The binder covered a surface of the target, a HAD domain-containing protein from Betaproteobacteria, where helices bearing tryptophans and charged residues adjoined largely nonpolar loops. All structures and binding outcomes here were computed, and none was tested by experiment.

Target sequence: MTTLFSDFDGVLHPADAATFDCTGRLVADPRLFAWLPVLADILVPYPAVRIVVSSDWRRWLDDDNLRRVLGPLAPRFAGVVQTWGASRVDEILTEARRRKLTTWLAVDDHPTVVAASRRDARFIACEPDTGLSALPVQVRLRATLADLVNRS

Starting minibinder, 75 residues: KLVLEKSEKSKKKFKKRLERFKKETGLKDEKGREIIEKVKKGLKTGKVTFTKEQIEFLKKHKEFRIMALILPLLI

Modelled complex:
């Protein structure tokens, strides 16, 4: 069984998502989760892949609302990263250890993940402005999933 | 479409998480305190409007920005 640690900001929508009208009123950003269908398409061949939320959104939303934002991916929801720390990589590694995961990957724009991605193929780095909309990221995610799932 | 549960239960849970965030950050930044209080009022009134200075703070502080970003989805 393969687990995907998924970030939201800079992955499923631009990291700078937040829209204010001309009076300074915060309005819903229409870009939120605009790249969720991209992830859904990538995961179609892998119905057993589960999603653990690593996003800072886990501070604010309970499990029911996290399932709601995951839309068509809600059946894959398998909880959140429970650890909080300064390094996203350390949060993910601690959670993978707690769950005793042998097969996992992470998609994230966090600087520690960007650095780790150079030395560990399980970490898939996104650019904050383009996230999963970027073809090179999609290619790398598909390749890593194929490699990890075929081992089991 | 993005949909959150718009209920008093969901707003109460969000407010509880907001209070926890307030304690964890230590609230040494006056602009951060002002934004948290404005969001708390917005949960009750259904409206939140930020000053230009508050918008700049939100653009620079991801943790506050995510908090504020979720609010329109609840109200």
């Amino acid at each position: 069984m393969t687990t995907l640690f998924s970030d939201f900001d800079g992955v499923l929508h631009p990291a700078d998502a937040a829209t204010f009208d001309c009076t300074g009123r915060l309005v819903a950003d229409p870009r939120l989760f605009a790249w969720l269908p991209v992830l859904a398409d990538i995961l179609v061949p892998y119905p057993a892949v589960r999603i653990v939320v690593s996003s800072d959104w886990r501070r604010w939303l309970d499990d029911d609302n996290l399932r709601r934002v995951l839309g068509p991916l809600a059946p894959r929801f398998a909880g959140v990263v429970q650890t909080w720390g300064a390094s996203r990589v350390d949060e993910i590694l601690t959670e993978a250890r707690r769950r005793k995961l042998t097969t996992w990957l992470a998609v994230d724009d966090h600087p520690t993940v960007v650095a780790a991605s150079r030395r560990d193929a399980r970490f898939i780095a996104c650019e904050p402005d383009t996230g999963l909309s970027a073809l090179p990221v999609q290619v790398r995610l598909r390749a890593t999933l194929a490699d990890l799932v075929n081992r089991s | 479409k993005l949909v959150l549960e718009k209920s008093e239960k969901s707003k109460k849970k969000f407010k509880k998480r907001l209070e926890r965030f307030k304690k964890e950050t230590g609230l040494k930044d006056e602009k951060g305190r002002e934004i948290i209080e404005k969001v708390k009022k917005g949960l009750k009134t259904g409206k939140v409007t930020f000053t230009k200075e508050q918008i700049e703070f939100l653009k620079k502080h991801k943790e506050f920005r995510i908090m504020a970003l979720i609010l329109p989805l609840l109200i």

The binder's first helix lay against target Trp60, and its fourth against Trp57 and Trp60. Its N-terminal loop ran past target Asn65, while a central loop followed target Gly24 to Leu26. Each variant was made from and compared with the working design, the best so far.

F50R/L73M scored below the starting design. Binder Phe50 had rested on target Phe20 and Leu26 and made a backbone hydrogen bond to Gly24, whereas arginine only grazed that loop. Binder Met73 lost leucine's contact with target Trp57. Either loss of nonpolar packing could have been responsible.

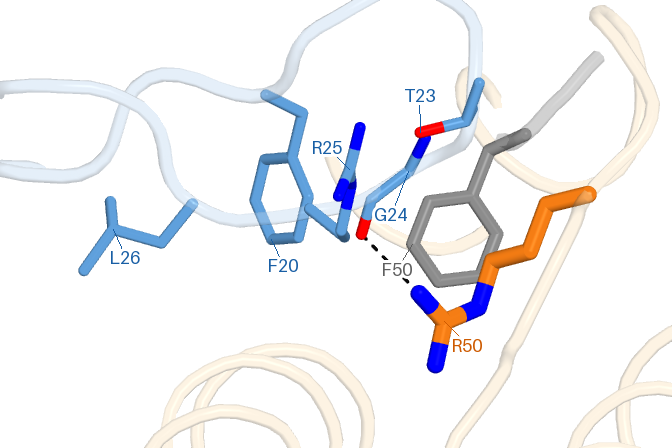
F50R beside target Phe20, Gly24 and Leu26, with the old side chain gray, the new one orange and target residues blue. Each close-up shows one of several predicted models, with close polar atoms joined by dashes; a bond that most other predictions lack is treated as absent in the text.

I66Y/L69Y was computed to be strongly unfavorable. In the fourth helix, Tyr66 gained a hydrogen bond to target Asp9, but Tyr69 lacked leucine's contacts with target Leu32 and Trp57. Binder Arg65 also lost its bond to the target Ala15 backbone, suggesting that the bulky rings together fitted poorly.

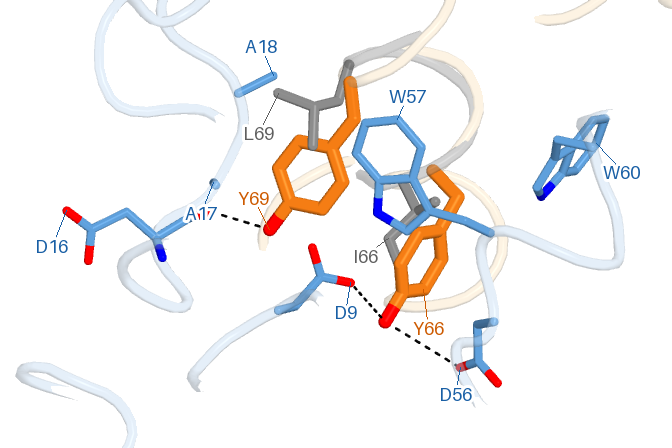
I66Y/L69Y near target Asp9, Ala17, Ala18 and Trp57.

L58T/E63L left predicted binding essentially unchanged and was set aside. Binder Thr58 still touched target Phe20, and Leu63 reached target Asp56 and Arg59, where glutamate had only brushed Trp60. The separation of binder Leu73 from target Trp57 may have offset these gains.

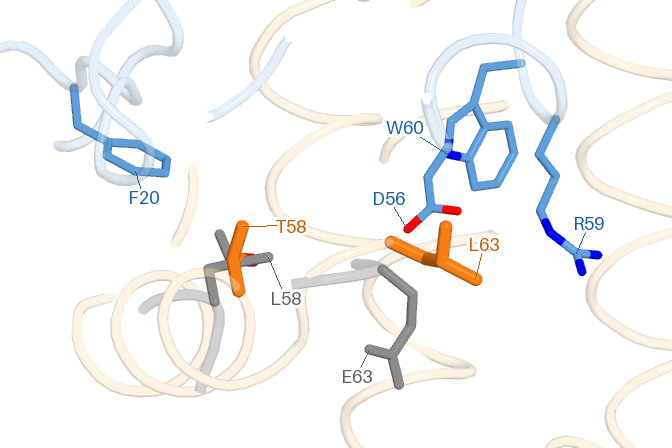
L58T/E63L with target Phe20, Asp56, Arg59 and Trp60.

F14M/R17L scored far below the working design. Both first-helix positions still touched target Trp60, but leucine could not replace the hydrogen bonds from binder Arg17 to the backbone of target Arg58, Arg59 and Leu61. That loss was a likely cause, although removing the Phe14 ring may have contributed.

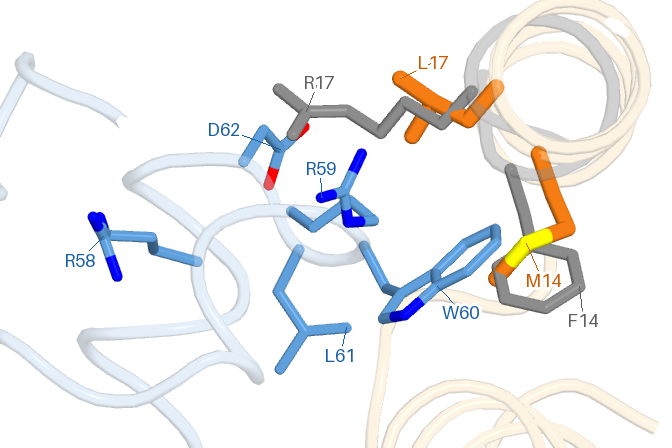
F14M/R17L against the target segment from Arg58 to Asp62.

R17I/L69I was predicted to impair binding. Binder Ile69 retained leucine's partners, including target Trp57, while Ile17 touched target Trp60 without making arginine's hydrogen bonds. The contacts again pointed to position 17, though its effect was not isolated.

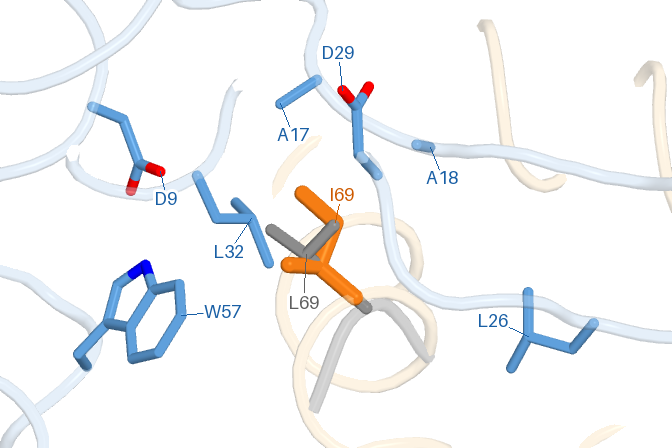
L69I among target Ala17, Ala18, Leu32 and Trp57.

For S10R/E24H, the computed effect was unfavorable. In the first helix, Arg10 traded serine's hydrogen bond to target Asn65 for salt bridges with target Asp62 and Asp64, while His24 lost glutamate's bridge to target Arg59. The new charge pairs apparently did not repay the losses.

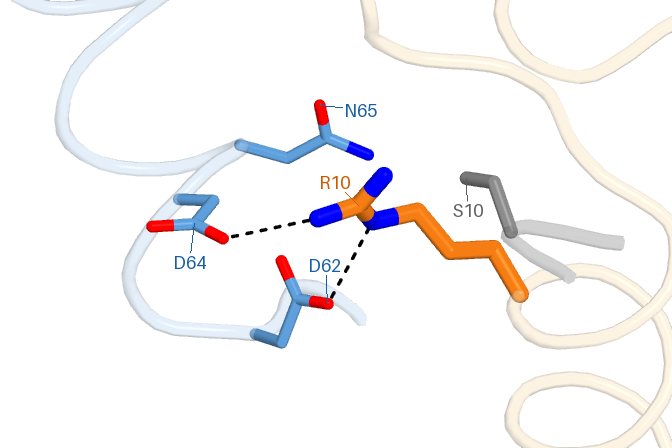
S10R near target Asp62, Asp64 and Asn65.

E63Q/M67I scored above the working design, and both mutations were carried forward. In the fourth helix, Gln63 hydrogen-bonded to target Asp56, Arg59 and Trp60, and Ile67 kept methionine's contact with Trp60. Binder Lys62 gained a salt bridge to target Asp56, although it also approached the target's positively charged Arg88. A neutral amide, able to donate and accept hydrogen bonds, plausibly suited the vicinity of Asp56 better than glutamate did, but isoleucine may have helped too.

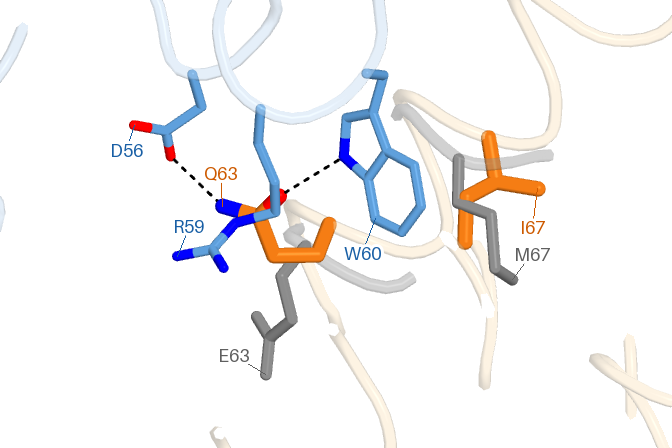
E63Q/M67I beside target Asp56, Arg59 and Trp60.

R17I/K62A was predicted to impair binding severely. It removed the binder side chains that had bonded to the target backbone around Arg59 and paired with target Asp56. The variant could not be placed reliably on the target, so its contacts remained unknown.

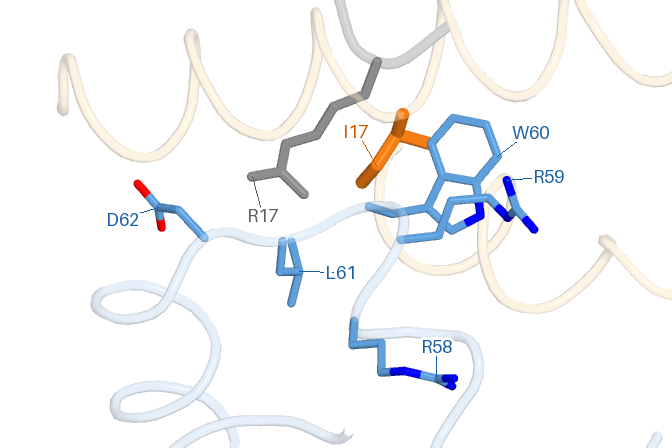
R17I laid onto the earlier design's pose, beside target Arg58 to Asp62.

L2R/E5H scored about level with the working design and was not kept. In the N-terminal loop, Arg2 gave up leucine's packing against target Leu32, Phe33 and Val69. Binder His5 touched target Arg68 but lost the backbone bond to Asn65. A new contact between binder Val3 and target Val69 suggested that the loop could compensate.

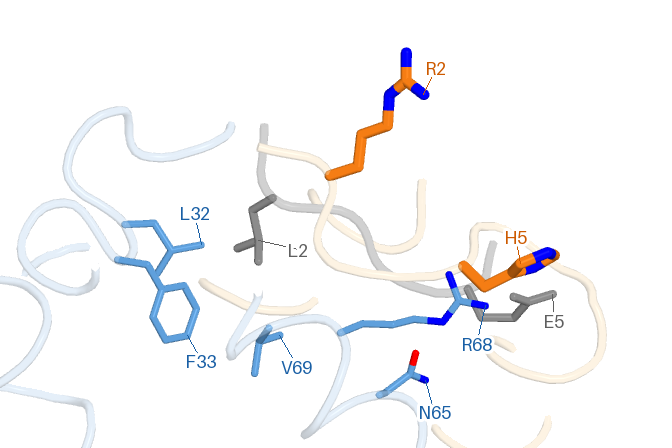
L2R/E5H with target Leu32, Phe33, Asn65, Arg68 and Val69.

L4G/I66M was computed to be highly unfavorable. Binder Met66 kept isoleucine's partners, but Gly4 had no side chain to lay against target Leu61 and Asn65, and neighboring Glu5 lost its backbone bond to Asn65. Glycine may have both removed an anchor and loosened the loop.

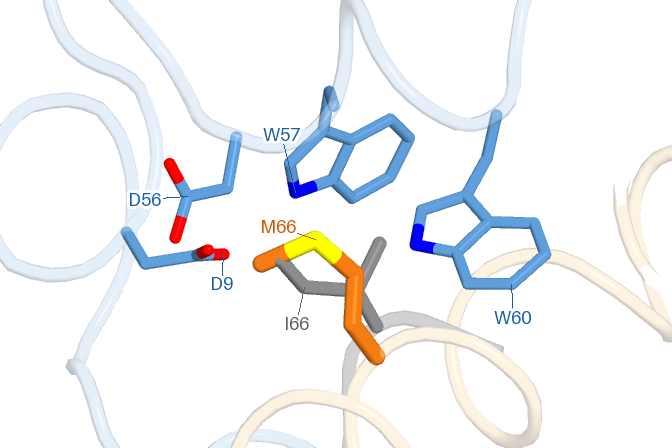
I66M near target Asp56, Trp57 and Trp60.

E5Y/I67L scored below the working design. Binder Tyr5 added packing against target Asp64, Asn65 and Arg68, and Leu67 stayed on target Trp60. Binder Leu2 and Lys62 lost some packing, but the contacts did not clearly explain the decline.

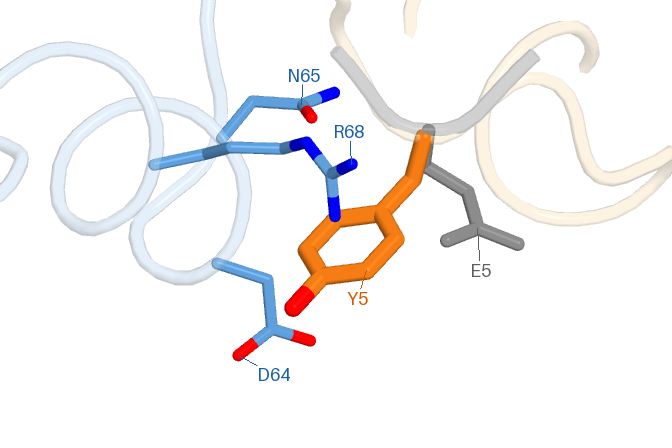
E5Y alongside target Asp64, Asn65 and Arg68.

V3A/E5F made no appreciable difference to predicted binding and was dropped. Binder position 3 still only skimmed target Arg68. The new Phe5 spread over target Leu61, Asn65, Arg68 and Val69, largely taking over contacts from binder Leu2 and Leu4, so there was probably little net gain.

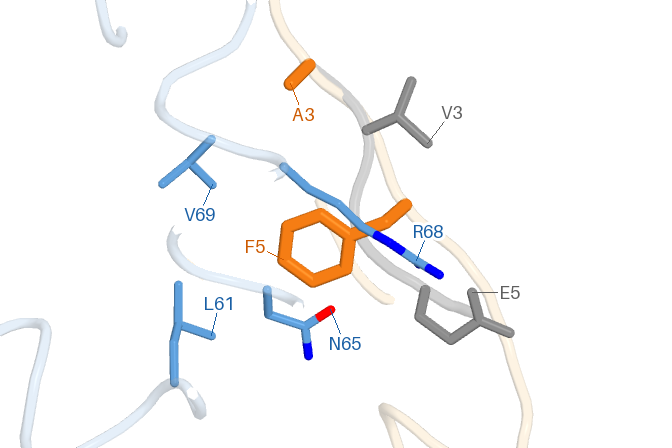
V3A/E5F near target Leu61, Asn65, Arg68 and Val69.

K13R/L69M was computed to be roughly neutral, and the working design stood. Binder Arg13 preserved the salt bridge to target Asp62, and Met69 preserved leucine's nonpolar contacts, as might be expected of conservative replacements.

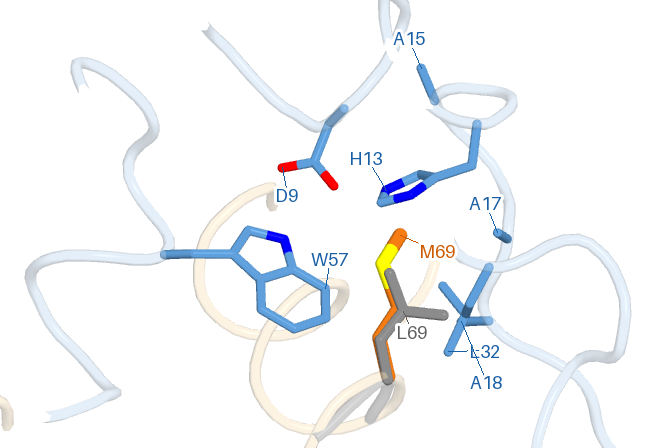
L69M among target Ala17, Ala18, Leu32 and Trp57.

With R17L/A68W, the binder scored far below the working design. Leu17 again could not bond to the target backbone, and binder Lys13 lost its bridge to target Asp62. In the fourth helix, Trp68 made less contact with target Leu26 than the much smaller alanine had, so both mutations may have been costly.

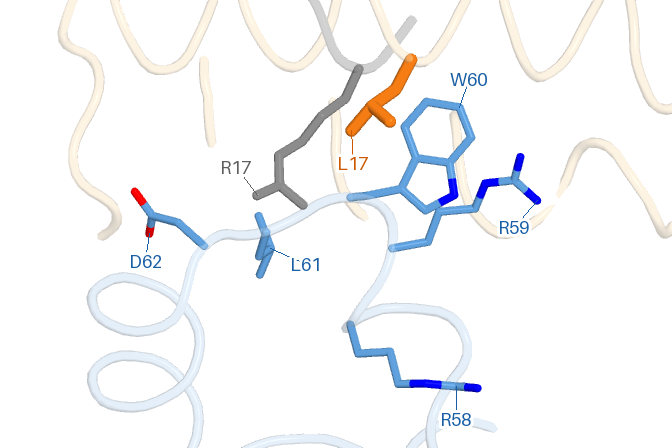
R17L facing target Arg58 to Asp62.

F50Y/A68P was predicted to impair binding. Both residues kept their partners in the target's loop, yet the distant binder Arg17 lost its bonds to target Arg58 and Arg59. Proline, which lacks a backbone amide hydrogen, may have distorted the fourth helix and shifted the binder.

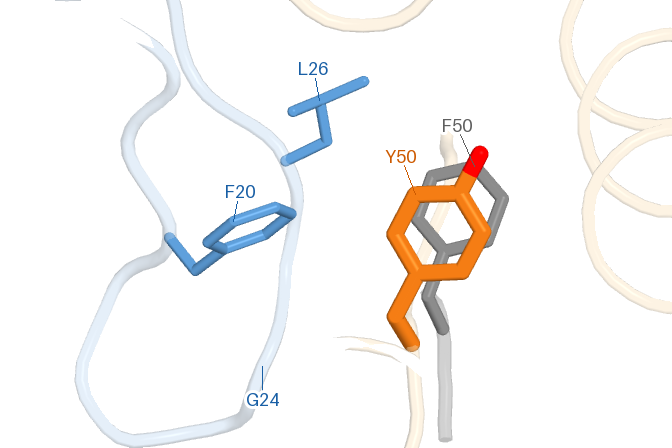
F50Y beside target Phe20, Gly24 and Leu26.

E5D/P72H was computed to be favorable and became the working design. Binder Asp5 kept the backbone bond to target Asn65 and touched Arg68. Binder His72 retained proline's packing against target Leu26 and Val27 and added a hydrogen bond to the Leu26 backbone. That bond, or the removal of a helical proline, may have outweighed losses such as the bridge from binder Glu24 to target Arg59, although the contribution of Asp5 could not be separated.

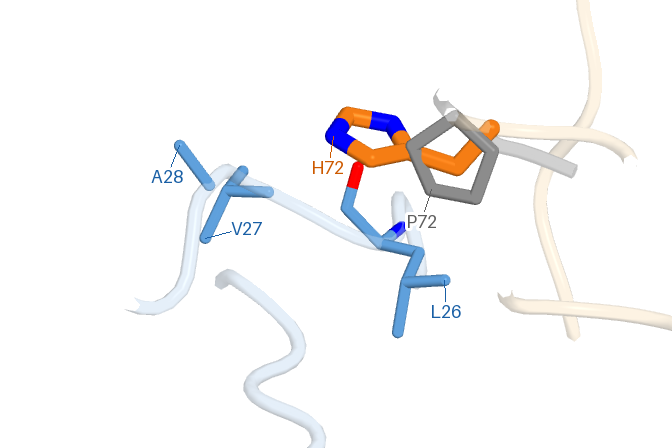
P72H against target Leu26, Val27 and Ala28.

The best design overall thus carried E5D/E63Q/M67I/P72H. It scored far above the start, and its interface was predicted with confidence.

Final sequence: KLVLDKSEKSKKKFKKRLERFKKETGLKDEKGREIIEKVKKGLKTGKVTFTKEQIEFLKKHKQFRIIALILHLLI

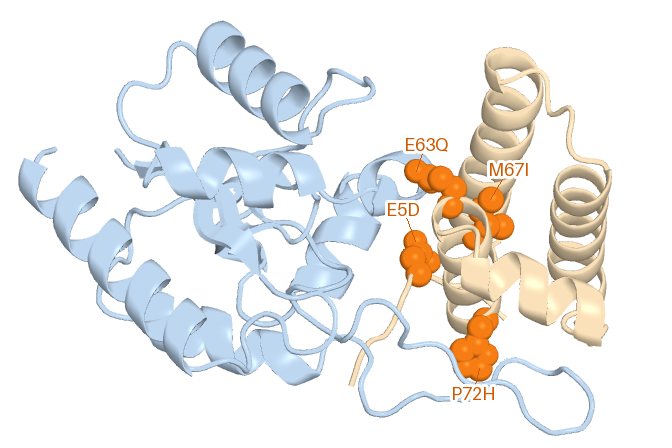
The final complex, with the target pale blue, the binder pale orange and side chains that differ from the start as orange spheres.

The predictions favored a binder that surrounded target Trp57 and Trp60 with nonpolar side chains: Phe14, Leu18 and Phe21 from the first helix, and Ile66, Ile67, Leu69, Ile70 and Leu73 from the fourth. Binder Phe50 on target Phe20 and binder Leu4 on target Leu61 extended this packing. Among the binder's polar residues, Arg17 had the most consistent support, since every variant lacking it scored lower, though always with a second mutation. The favored arrangement also placed a positive residue 13 by target Asp62, Lys62 and a neutral Gln63 by target Asp56, and His72 by the target Leu26 backbone.

Binder positions 2, 3 and 5 appeared more forgiving, and added contacts alone did not ensure improvement. As far as paired mutations could show, the predictions argued against glycine at position 4, arginine at 50, tyrosines at 66 and 69, and proline or tryptophan at 68.